Engineer: What surface does this 70-residue minibinder cover on its target, an AMP-binding enzyme C-terminal domain-containing protein from Pseudomonadota?

The target sequence is: MNVSGHRLGTAELDSALVSHPDVAEAAVVGYPHDIKGEAIYVYVTPMDGVELAANATELLKQHVRVEMGPVATPELIQWVDALPKTRSGKIMRRILRKIAADDFGNLGDTSTLNDPSVVDVLIEGRLNRTDS

The starting binder is: DIRRFIRALSTAELRRLKRRLQKLFIAVVVILEEDDENPDETPEQIFYYRLYDMIAYLLRAVRAELRRRQ

Computed backbone of the complex, before any changes:
Amino acid sequence: MNVSGHRLGTAELDSALVSHPDVAEAAVVGYPHDIKGEAIYVYVTPMDGVELAANATELLKQHVRVEMGPVATPELIQWVDALPKTRSGKIMRRILRKIAADDFGNLGDTSTLNDPSVVDVLIEGRLNRTDS
Amino acid sequence: DIRRFIRALSTAELRRLKRRLQKLFIAVVVILEEDDENPDETPEQIFYYRLYDMIAYLLRAVRAELRRRQ
């Protein structure tokens, strides 16, 4: 994805995010942004048994900034209990990307997800709602 | 016995192992992201998802031991 004219690898961002001890899983997508063209939206699950501090999002953003520099710092970090996965554990980033782009009327077939109810939770928790 | 193996390595060996595992993690994620559009799962895709889980587990263990040694 391209952020403020810079090409970023989502795999490197995933690696930096999961290197944080409070993060179990991460998924990185881009979403349309008026200024940056494309901005970074991150979904993360906390490690089992972790209670997140009030500033957990700020701390995770700073962690990524240290690891990868300021351009790679996520614009939005959504802490979630689960990611949309198939039964084999494939994280369905296409679904996450469409939710982040406010395109959840066109998610496609969700019947392959292990727990399709995760989609509704993700939509409810969107950080970039255009109707707010 | 993974914890026992990790604890037997020197700090320098653990740092080298961490770097190698990070590179492998990134490579596996690139492979998995190239198949973003298709929910069907081949034996090859299932292998890479299991590899992803194993590398993530190993990285967590190596990172925890390096933190313990600090």
């Amino acid at each position: 994805m391209n952020v403020s004219g810079h090409r970023l690898g989502t795999a490197e961002l995933d690696s930096a995010l999961v290197s944080h001890p409070d993060v179990a899983e991460a998924a990185v997508v881009g979403y349309p942004h008026d200024i940056k063209g494309e901005a970074i939206y991150v979904y993360v699950t906390p490690m089992d048994g972790v209670e997140l501090a009030a500033n957990a999002t700020e701390l995770l953003k700073q962690h990524v900034r240290v690891e990868m520099g300021p351009v790679a710092t996520p614009e939005l970090i959504q802490w979630v209990d689960a990611l949309p996965k198939t039964r084999s554990g494939k994280i369905m980033r296409r679904i996450l990307r469409k939710i982040a782009a406010d395109d959840f009327g066109n998610l496609g077939d969700t019947s392959t997800l292990n727990d399709p109810s995760v989609v509704d939770v993700l939509i409810e928790g969107r950080l970039n709602r255009t109707d707010s | 016995d993974i914890r026992r193996f990790i604890r037997a390595l020197s700090t320098a060996e653990l740092r080298r192992l961490k770097r190698r595992l990070q590179k492998l993690f990134i490579a596996v994620v690139v492979i998995l992201e190239e198949d973003d559009e298709n929910p069907d799962e081949t034996p090859e895709q299932i292998f890479y998802y299991r590899l992803y889980d194993m590398i993530a587990y190993l990285l967590r263990a190596v990172r925890a031991e390096l933190r313990r040694r600090q």

Analyst: It covers a helical face running from Thr10 to Ser19, a loop from Thr86 to Lys90, and a basic patch of Arg93, Arg94 and Arg97. The binder's second helix lies against that face, its acidic loop meets the target's loop and basic patch, and its third helix reaches across to the target's Ala24 and Met47. All structures and binding effects here are computed predictions, not measurements.

Engineer: What does Glu41Asn do in the binder's loop?

Analyst: Predicted binding is far weaker. Glu41 hydrogen-bonds to the target's Thr86 and Ser88, whereas with asparagine the binder cannot be placed reliably. The shorter side chain may fail to reach those hydroxyls.

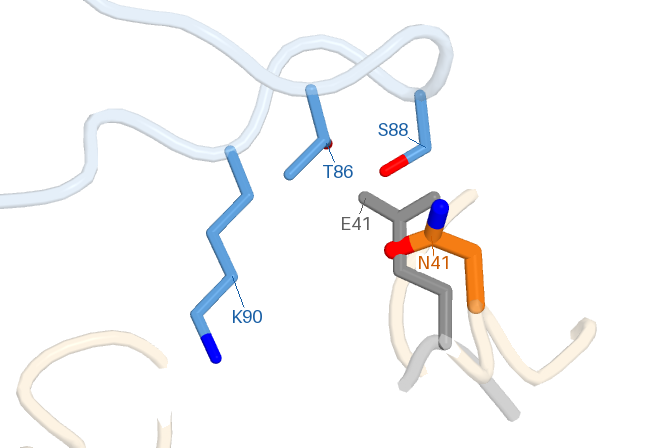
Glu41Asn, with the old side chain gray, the new one orange, and target residues Thr86, Ser88 and Lys90 blue. Throughout, dashed lines are the polar contacts of just the one model drawn; the text goes by what most predictions agree on, which may be fewer bonds.

Engineer: And Val29Leu, in the second helix?

Analyst: Predicted affinity is higher, so this becomes the parent, the design that further changes build on. Both side chains rest on the target's Ala11, which gains contact with binder Glu33 and loses it with binder Ile26. Leucine's extra carbon may fill the space between the helices better.

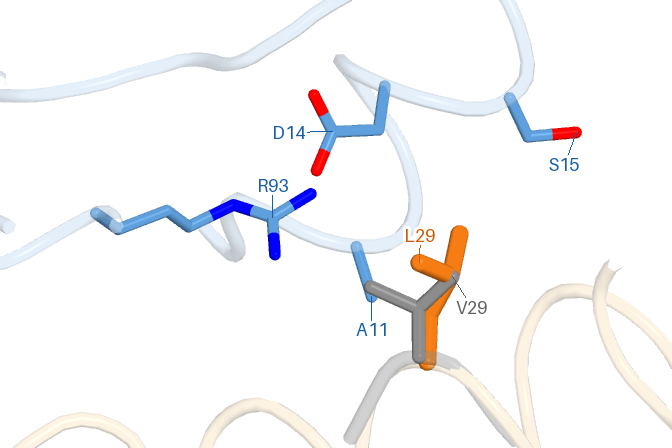
Val29Leu beside target Ala11, Asp14, Ser15 and Arg93.

Engineer: One turn along, how does Glu33Tyr fare?

Analyst: It ranks far higher and joins Leu29 in the parent. Glutamate hydrogen-bonds to the target's Thr10 and Ala11 and pairs with Arg93, but sits near the like charge of Asp14. Tyrosine lies against the target's Arg7, Thr10, Asp14, Val28 and Arg93, hydrogen-bonding to Asp14, Arg93 and the Val28 backbone. The gain plausibly comes from replacing repulsion with a hydrogen bond while adding a ring's packing surface.

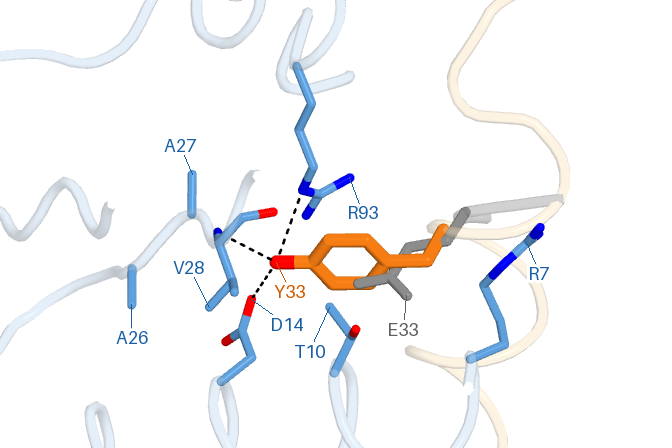
Glu33Tyr among target Arg7, Thr10, Asp14, Val28 and Arg93.

Engineer: What about Glu37Asp in the loop?

Analyst: Predicted binding is about the same, and the parent keeps glutamate. Aspartate gives up packing against the target's Arg94 but preserves the salt bridge to Arg97, so the shorter acid seems adequate.

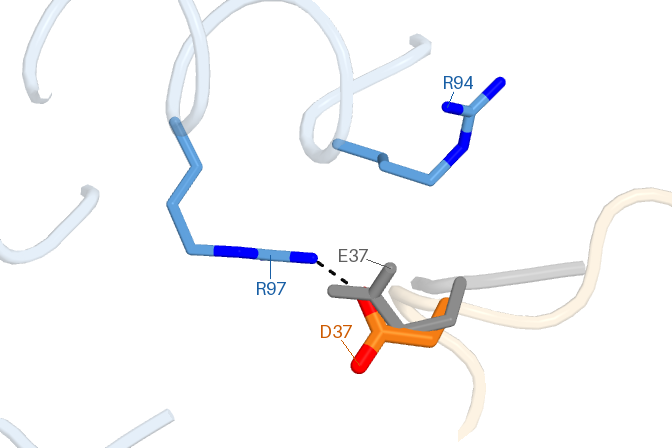
Glu37Asp with target Arg94 and Arg97.

Engineer: Does Pro39Trp, also in the loop, make a difference?

Analyst: The rank hardly moves, so proline stays. It only grazes the target's Lys90, Met92 and Arg94, while tryptophan settles against Lys90. Elsewhere some contacts form and binder Tyr49 loses its hydrogen bond to target Arg93, with no net benefit.

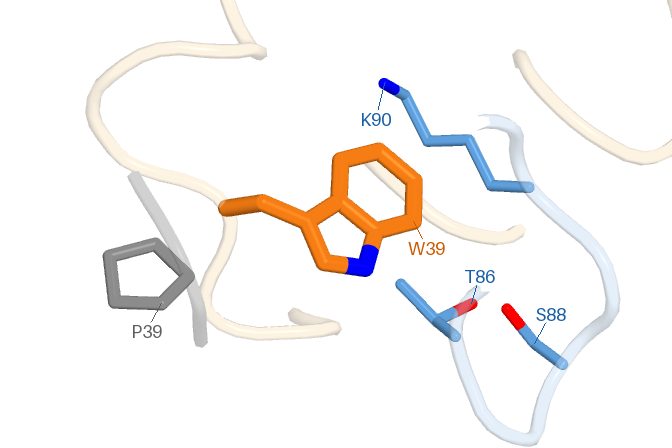
Pro39Trp near target Thr86, Ser88 and Lys90, with the old binder overlaid on the new pose.

Engineer: What happens with Glu41His?

Analyst: Predicted affinity is essentially unchanged, and Glu41 remains. Histidine keeps the hydrogen bond to the target's Ser88 and touches Thr86 and Lys90. Taken with the asparagine trial, this suggests that a polar group with enough reach matters more than negative charge.

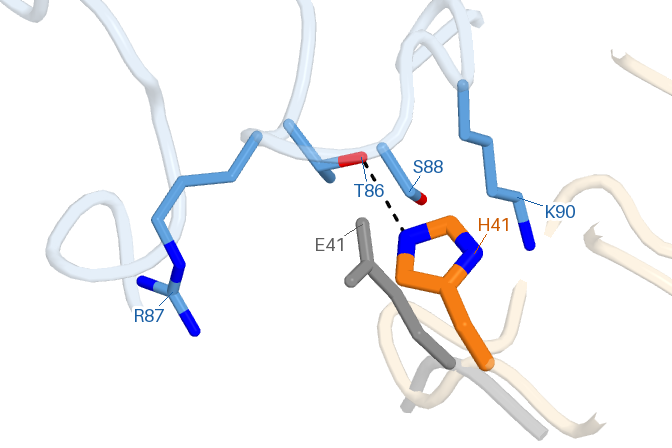
Glu41His beside target Thr86, Arg87, Ser88 and Lys90.

Engineer: In the third helix, what comes of Tyr49Phe?

Analyst: It ranks about level with the parent and is not kept. Removing the hydroxyl costs the hydrogen bond to the target's Arg93, but the ring still covers Gly89 and Lys90. That bond looks dispensable.

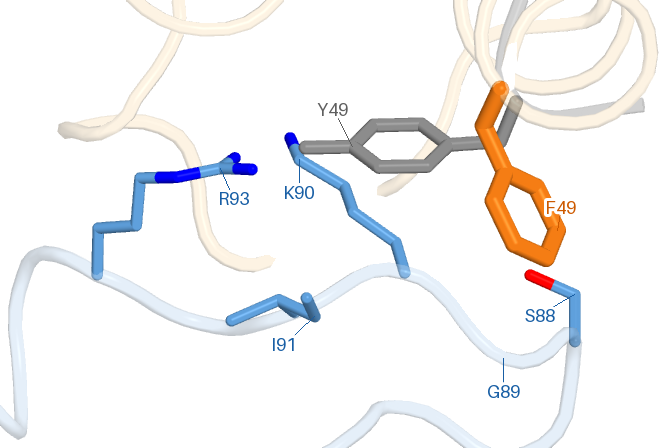
Tyr49Phe with target Gly89, Lys90 and Arg93.

Engineer: How about Tyr33Leu?

Analyst: By the model, it is less likely to bind, so tyrosine stays. Leucine still meets the target's Arg7, Thr10 and Arg93, but loses Asp14 and Val28 and makes none of tyrosine's hydrogen bonds. Hydrophobic bulk alone apparently cannot replace a long ring with a polar tip.

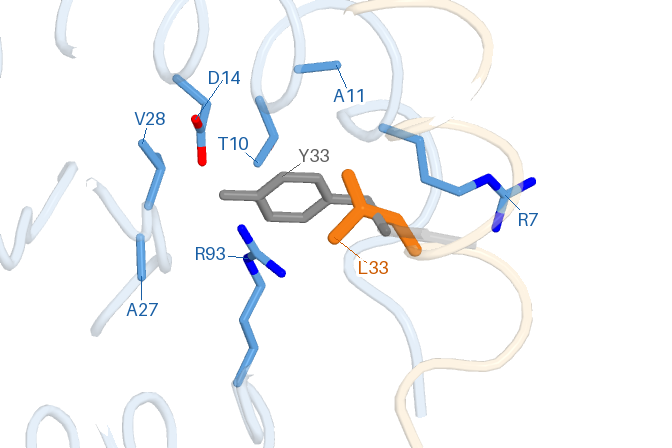
Tyr33Leu among target Arg7, Thr10, Asp14, Val28 and Arg93.

Engineer: What is the result of Leu29Asp?

Analyst: Predicted affinity is far lower, and the change is dropped. Leucine nestles against the target's Ala11, Asp14 and Ser15, while the aspartate variant has no dependable modelled arrangement. Burying a carboxylate next to that target aspartate would probably cost both lost hydration and charge repulsion.

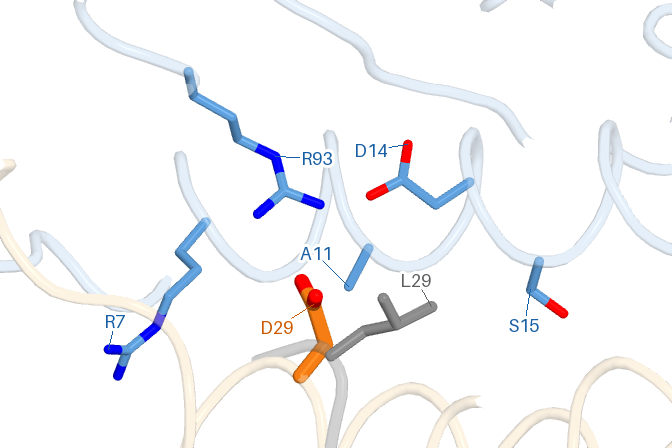
Leu29Asp facing target Ala11, Asp14 and Ser15.

Engineer: And Ile46Leu, in the third helix?

Analyst: Predicted binding holds about steady, leaving the parent as it is. Either isomer only brushes the target's Ser88, so the position of the branch probably matters little.

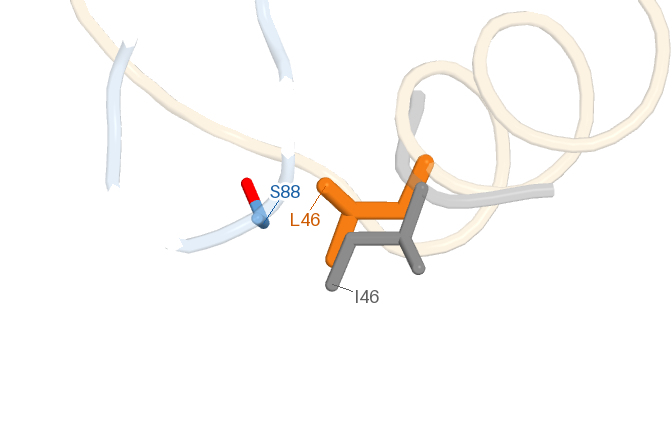
Ile46Leu next to target Ser88.

Engineer: Where does Pro39Glu rank?

Analyst: About even with the parent, which keeps proline. Glutamate turns a glancing contact with the target's Arg94 into packing and a salt bridge. An ion pair on a loop may gain little over what each charge already gets from water.

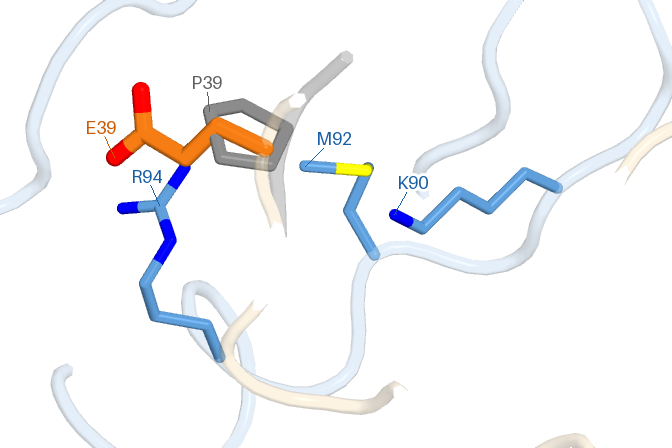
Pro39Glu near target Lys90, Met92 and Arg94.

Engineer: What does the Glu37Thr trial show?

Analyst: There is no real shift in predicted affinity, and Glu37 stays. Threonine loses the salt bridge to the target's Arg97 and scarcely reaches Arg94. Even the charge at this position seems optional.

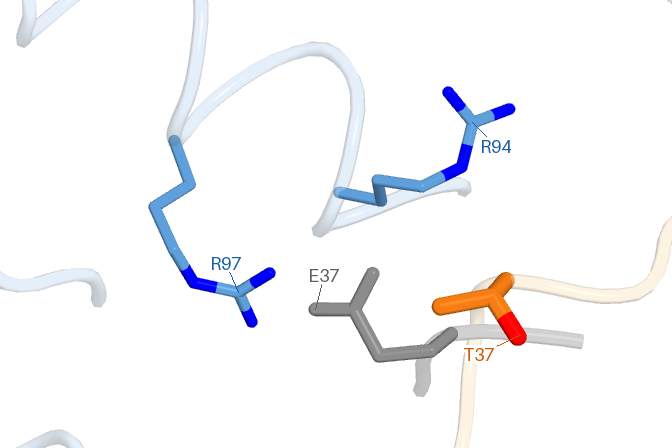
Glu37Thr with target Arg94 and Arg97.

Engineer: How does Tyr49Asp compare?

Analyst: By the model it is about as likely to bind, and it is not adopted. Aspartate retains contact with the target's Lys90 but loses Gly89 and the hydrogen bond to Arg93. The ring, like its hydroxyl, appears unnecessary.

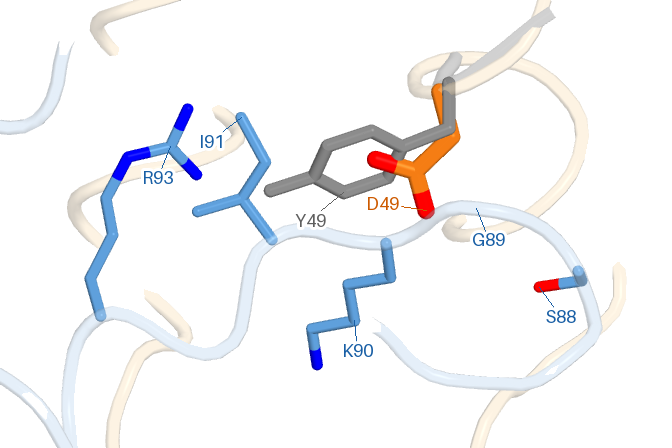
Tyr49Asp beside target Gly89, Lys90 and Arg93.

Engineer: Farther down the third helix, what does Arg63Ala do?

Analyst: Predicted binding is much weaker, so the parent stands. Arginine leans on the target's Ser19, and alanine makes no lasting contact with the target. Length or positive charge may matter, though so modest a lost contact does not explain the size of the drop.

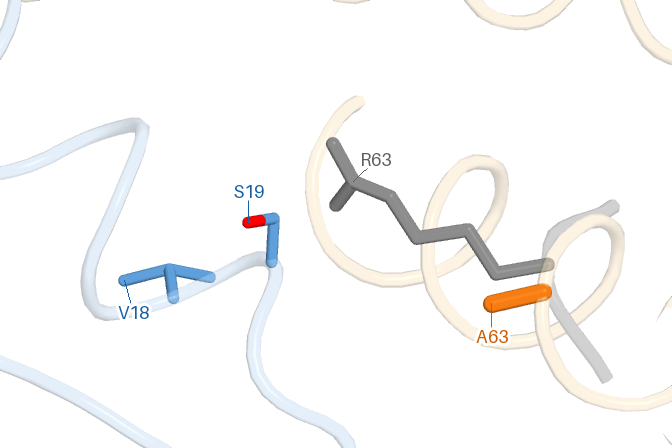
Arg63Ala near target Val18 and Ser19.

Engineer: And Glu34Asp, in the second helix?

Analyst: It ranks much the same and is not carried forward. Glutamate only skims the target's Arg7, while aspartate forms a salt bridge with it. As at binder position 39, an added ion pair brings no evident advantage.

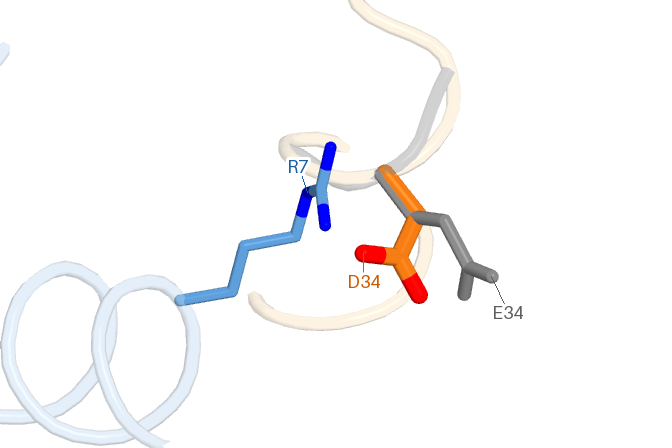
Glu34Asp next to target Arg7.

Engineer: What follows from Leu29Phe?

Analyst: The design ranks far lower, and leucine stays. The ring keeps the target's Ala11 and Asp14 but trades Ser15 for Thr10 and Arg93. Meanwhile binder Tyr33 loses its packing against target Thr10 and its hydrogen bond to Asp14, suggesting that phenylalanine crowds its neighbour out of position.

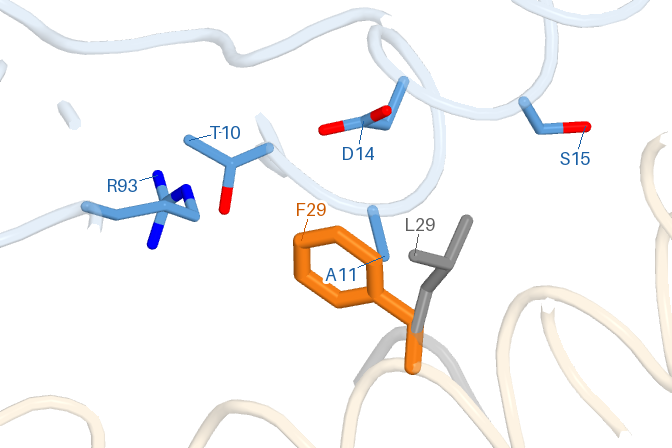
Leu29Phe among target Thr10, Ala11, Asp14, Ser15 and Arg93.

Engineer: How does Arg63Lys fare?

Analyst: Predicted binding is stronger, and Lys63 enters the parent. Where arginine rests on the target's Ser19, lysine hydrogen-bonds to the backbone of Val18, His20 and Val23 and touches Met47. Its compact ammonium group probably suits the carbonyls exposed where that helix ends. Binder Lys18 also picks up target Ser19, which may contribute.

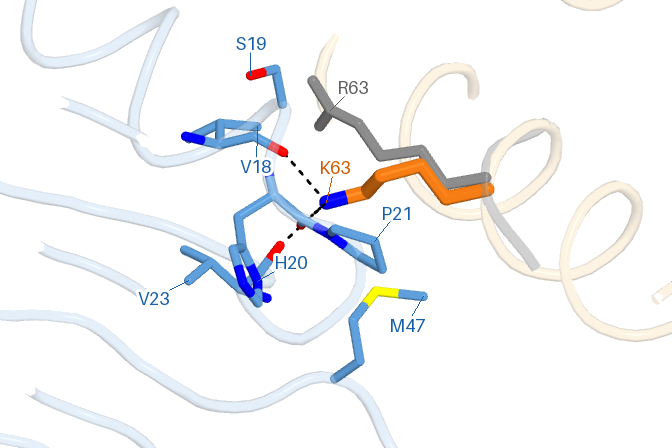
Arg63Lys with target Val18, Ser19, His20, Val23 and Met47, the old binder overlaid on the new pose.

Engineer: What does Glu37Asp do on this parent?

Analyst: Predicted affinity again barely moves, and glutamate is retained. Both acids form the salt bridge to the target's Arg97.

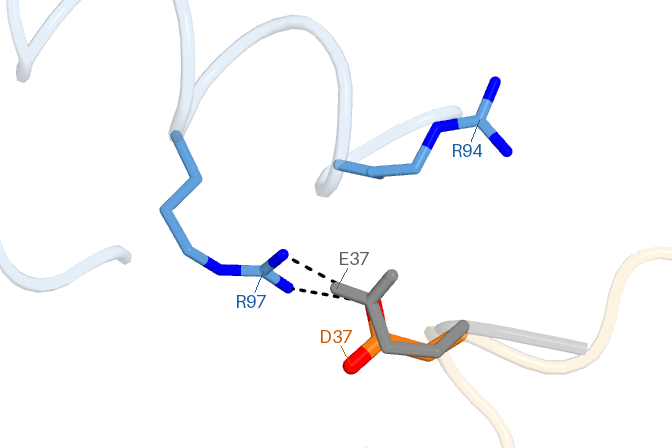
Glu37Asp beside target Arg94 and Arg97.

Engineer: And Val30Arg, in the second helix?

Analyst: It ranks alongside the parent, so valine stays. Arginine preserves the contact with the target's Ala11 and adds a salt bridge to Glu12. The cost of ordering a long side chain may offset that pairing.

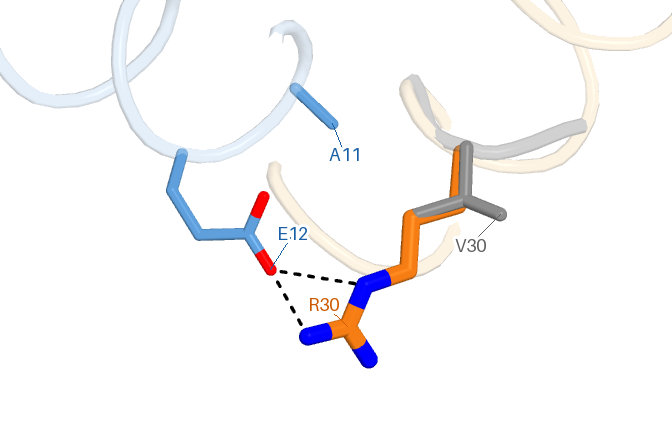
Val30Arg facing target Ala11 and Glu12.

Engineer: Which design comes out best overall?

Analyst: The one carrying Val29Leu, Glu33Tyr and Arg63Lys. It ranks far higher than the start, and its interface is predicted with confidence.

Its sequence is: DIRRFIRALSTAELRRLKRRLQKLFIAVLVILYEDDENPDETPEQIFYYRLYDMIAYLLRAVKAELRRRQ

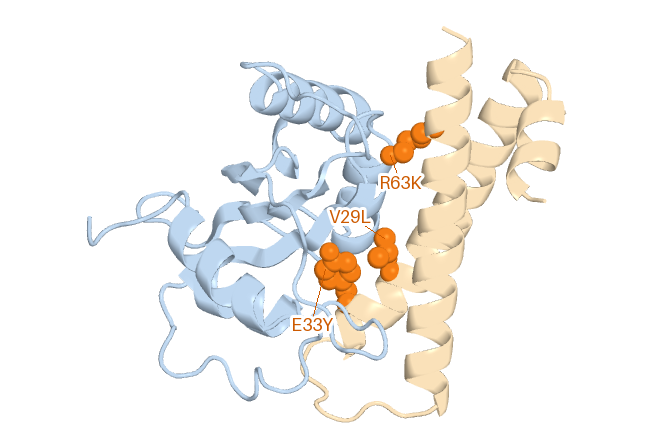
The final complex, with the target pale blue, the binder pale orange, and side chains that differ from the start as orange spheres.

Engineer: So what does this target want from a binder?

Analyst: The predictions favor a medium-sized aliphatic side chain at binder position 29, with leucine fitting against the target's Ala11, Asp14 and Ser15. At 33 they favor tyrosine, which combines packing with hydrogen bonds to the target's Asp14, Arg93 and Val28 backbone. At 63 they favor lysine, reaching the backbone at the end of the target's helix. Position 41 appears to need a polar side chain that reaches target Ser88, and glutamate or histidine serves. Binder Phe25 and Ile26 also line the interface, though no trial tests them.

Binder positions 30, 34, 37, 39, 46 and 49 tolerate the changes tried, and extra salt bridges there bring no clear predicted gain. What the predictions argue against is an acid or a bulky ring at 29, glutamate or leucine in place of Tyr33, asparagine at 41, and cutting 63 back to alanine.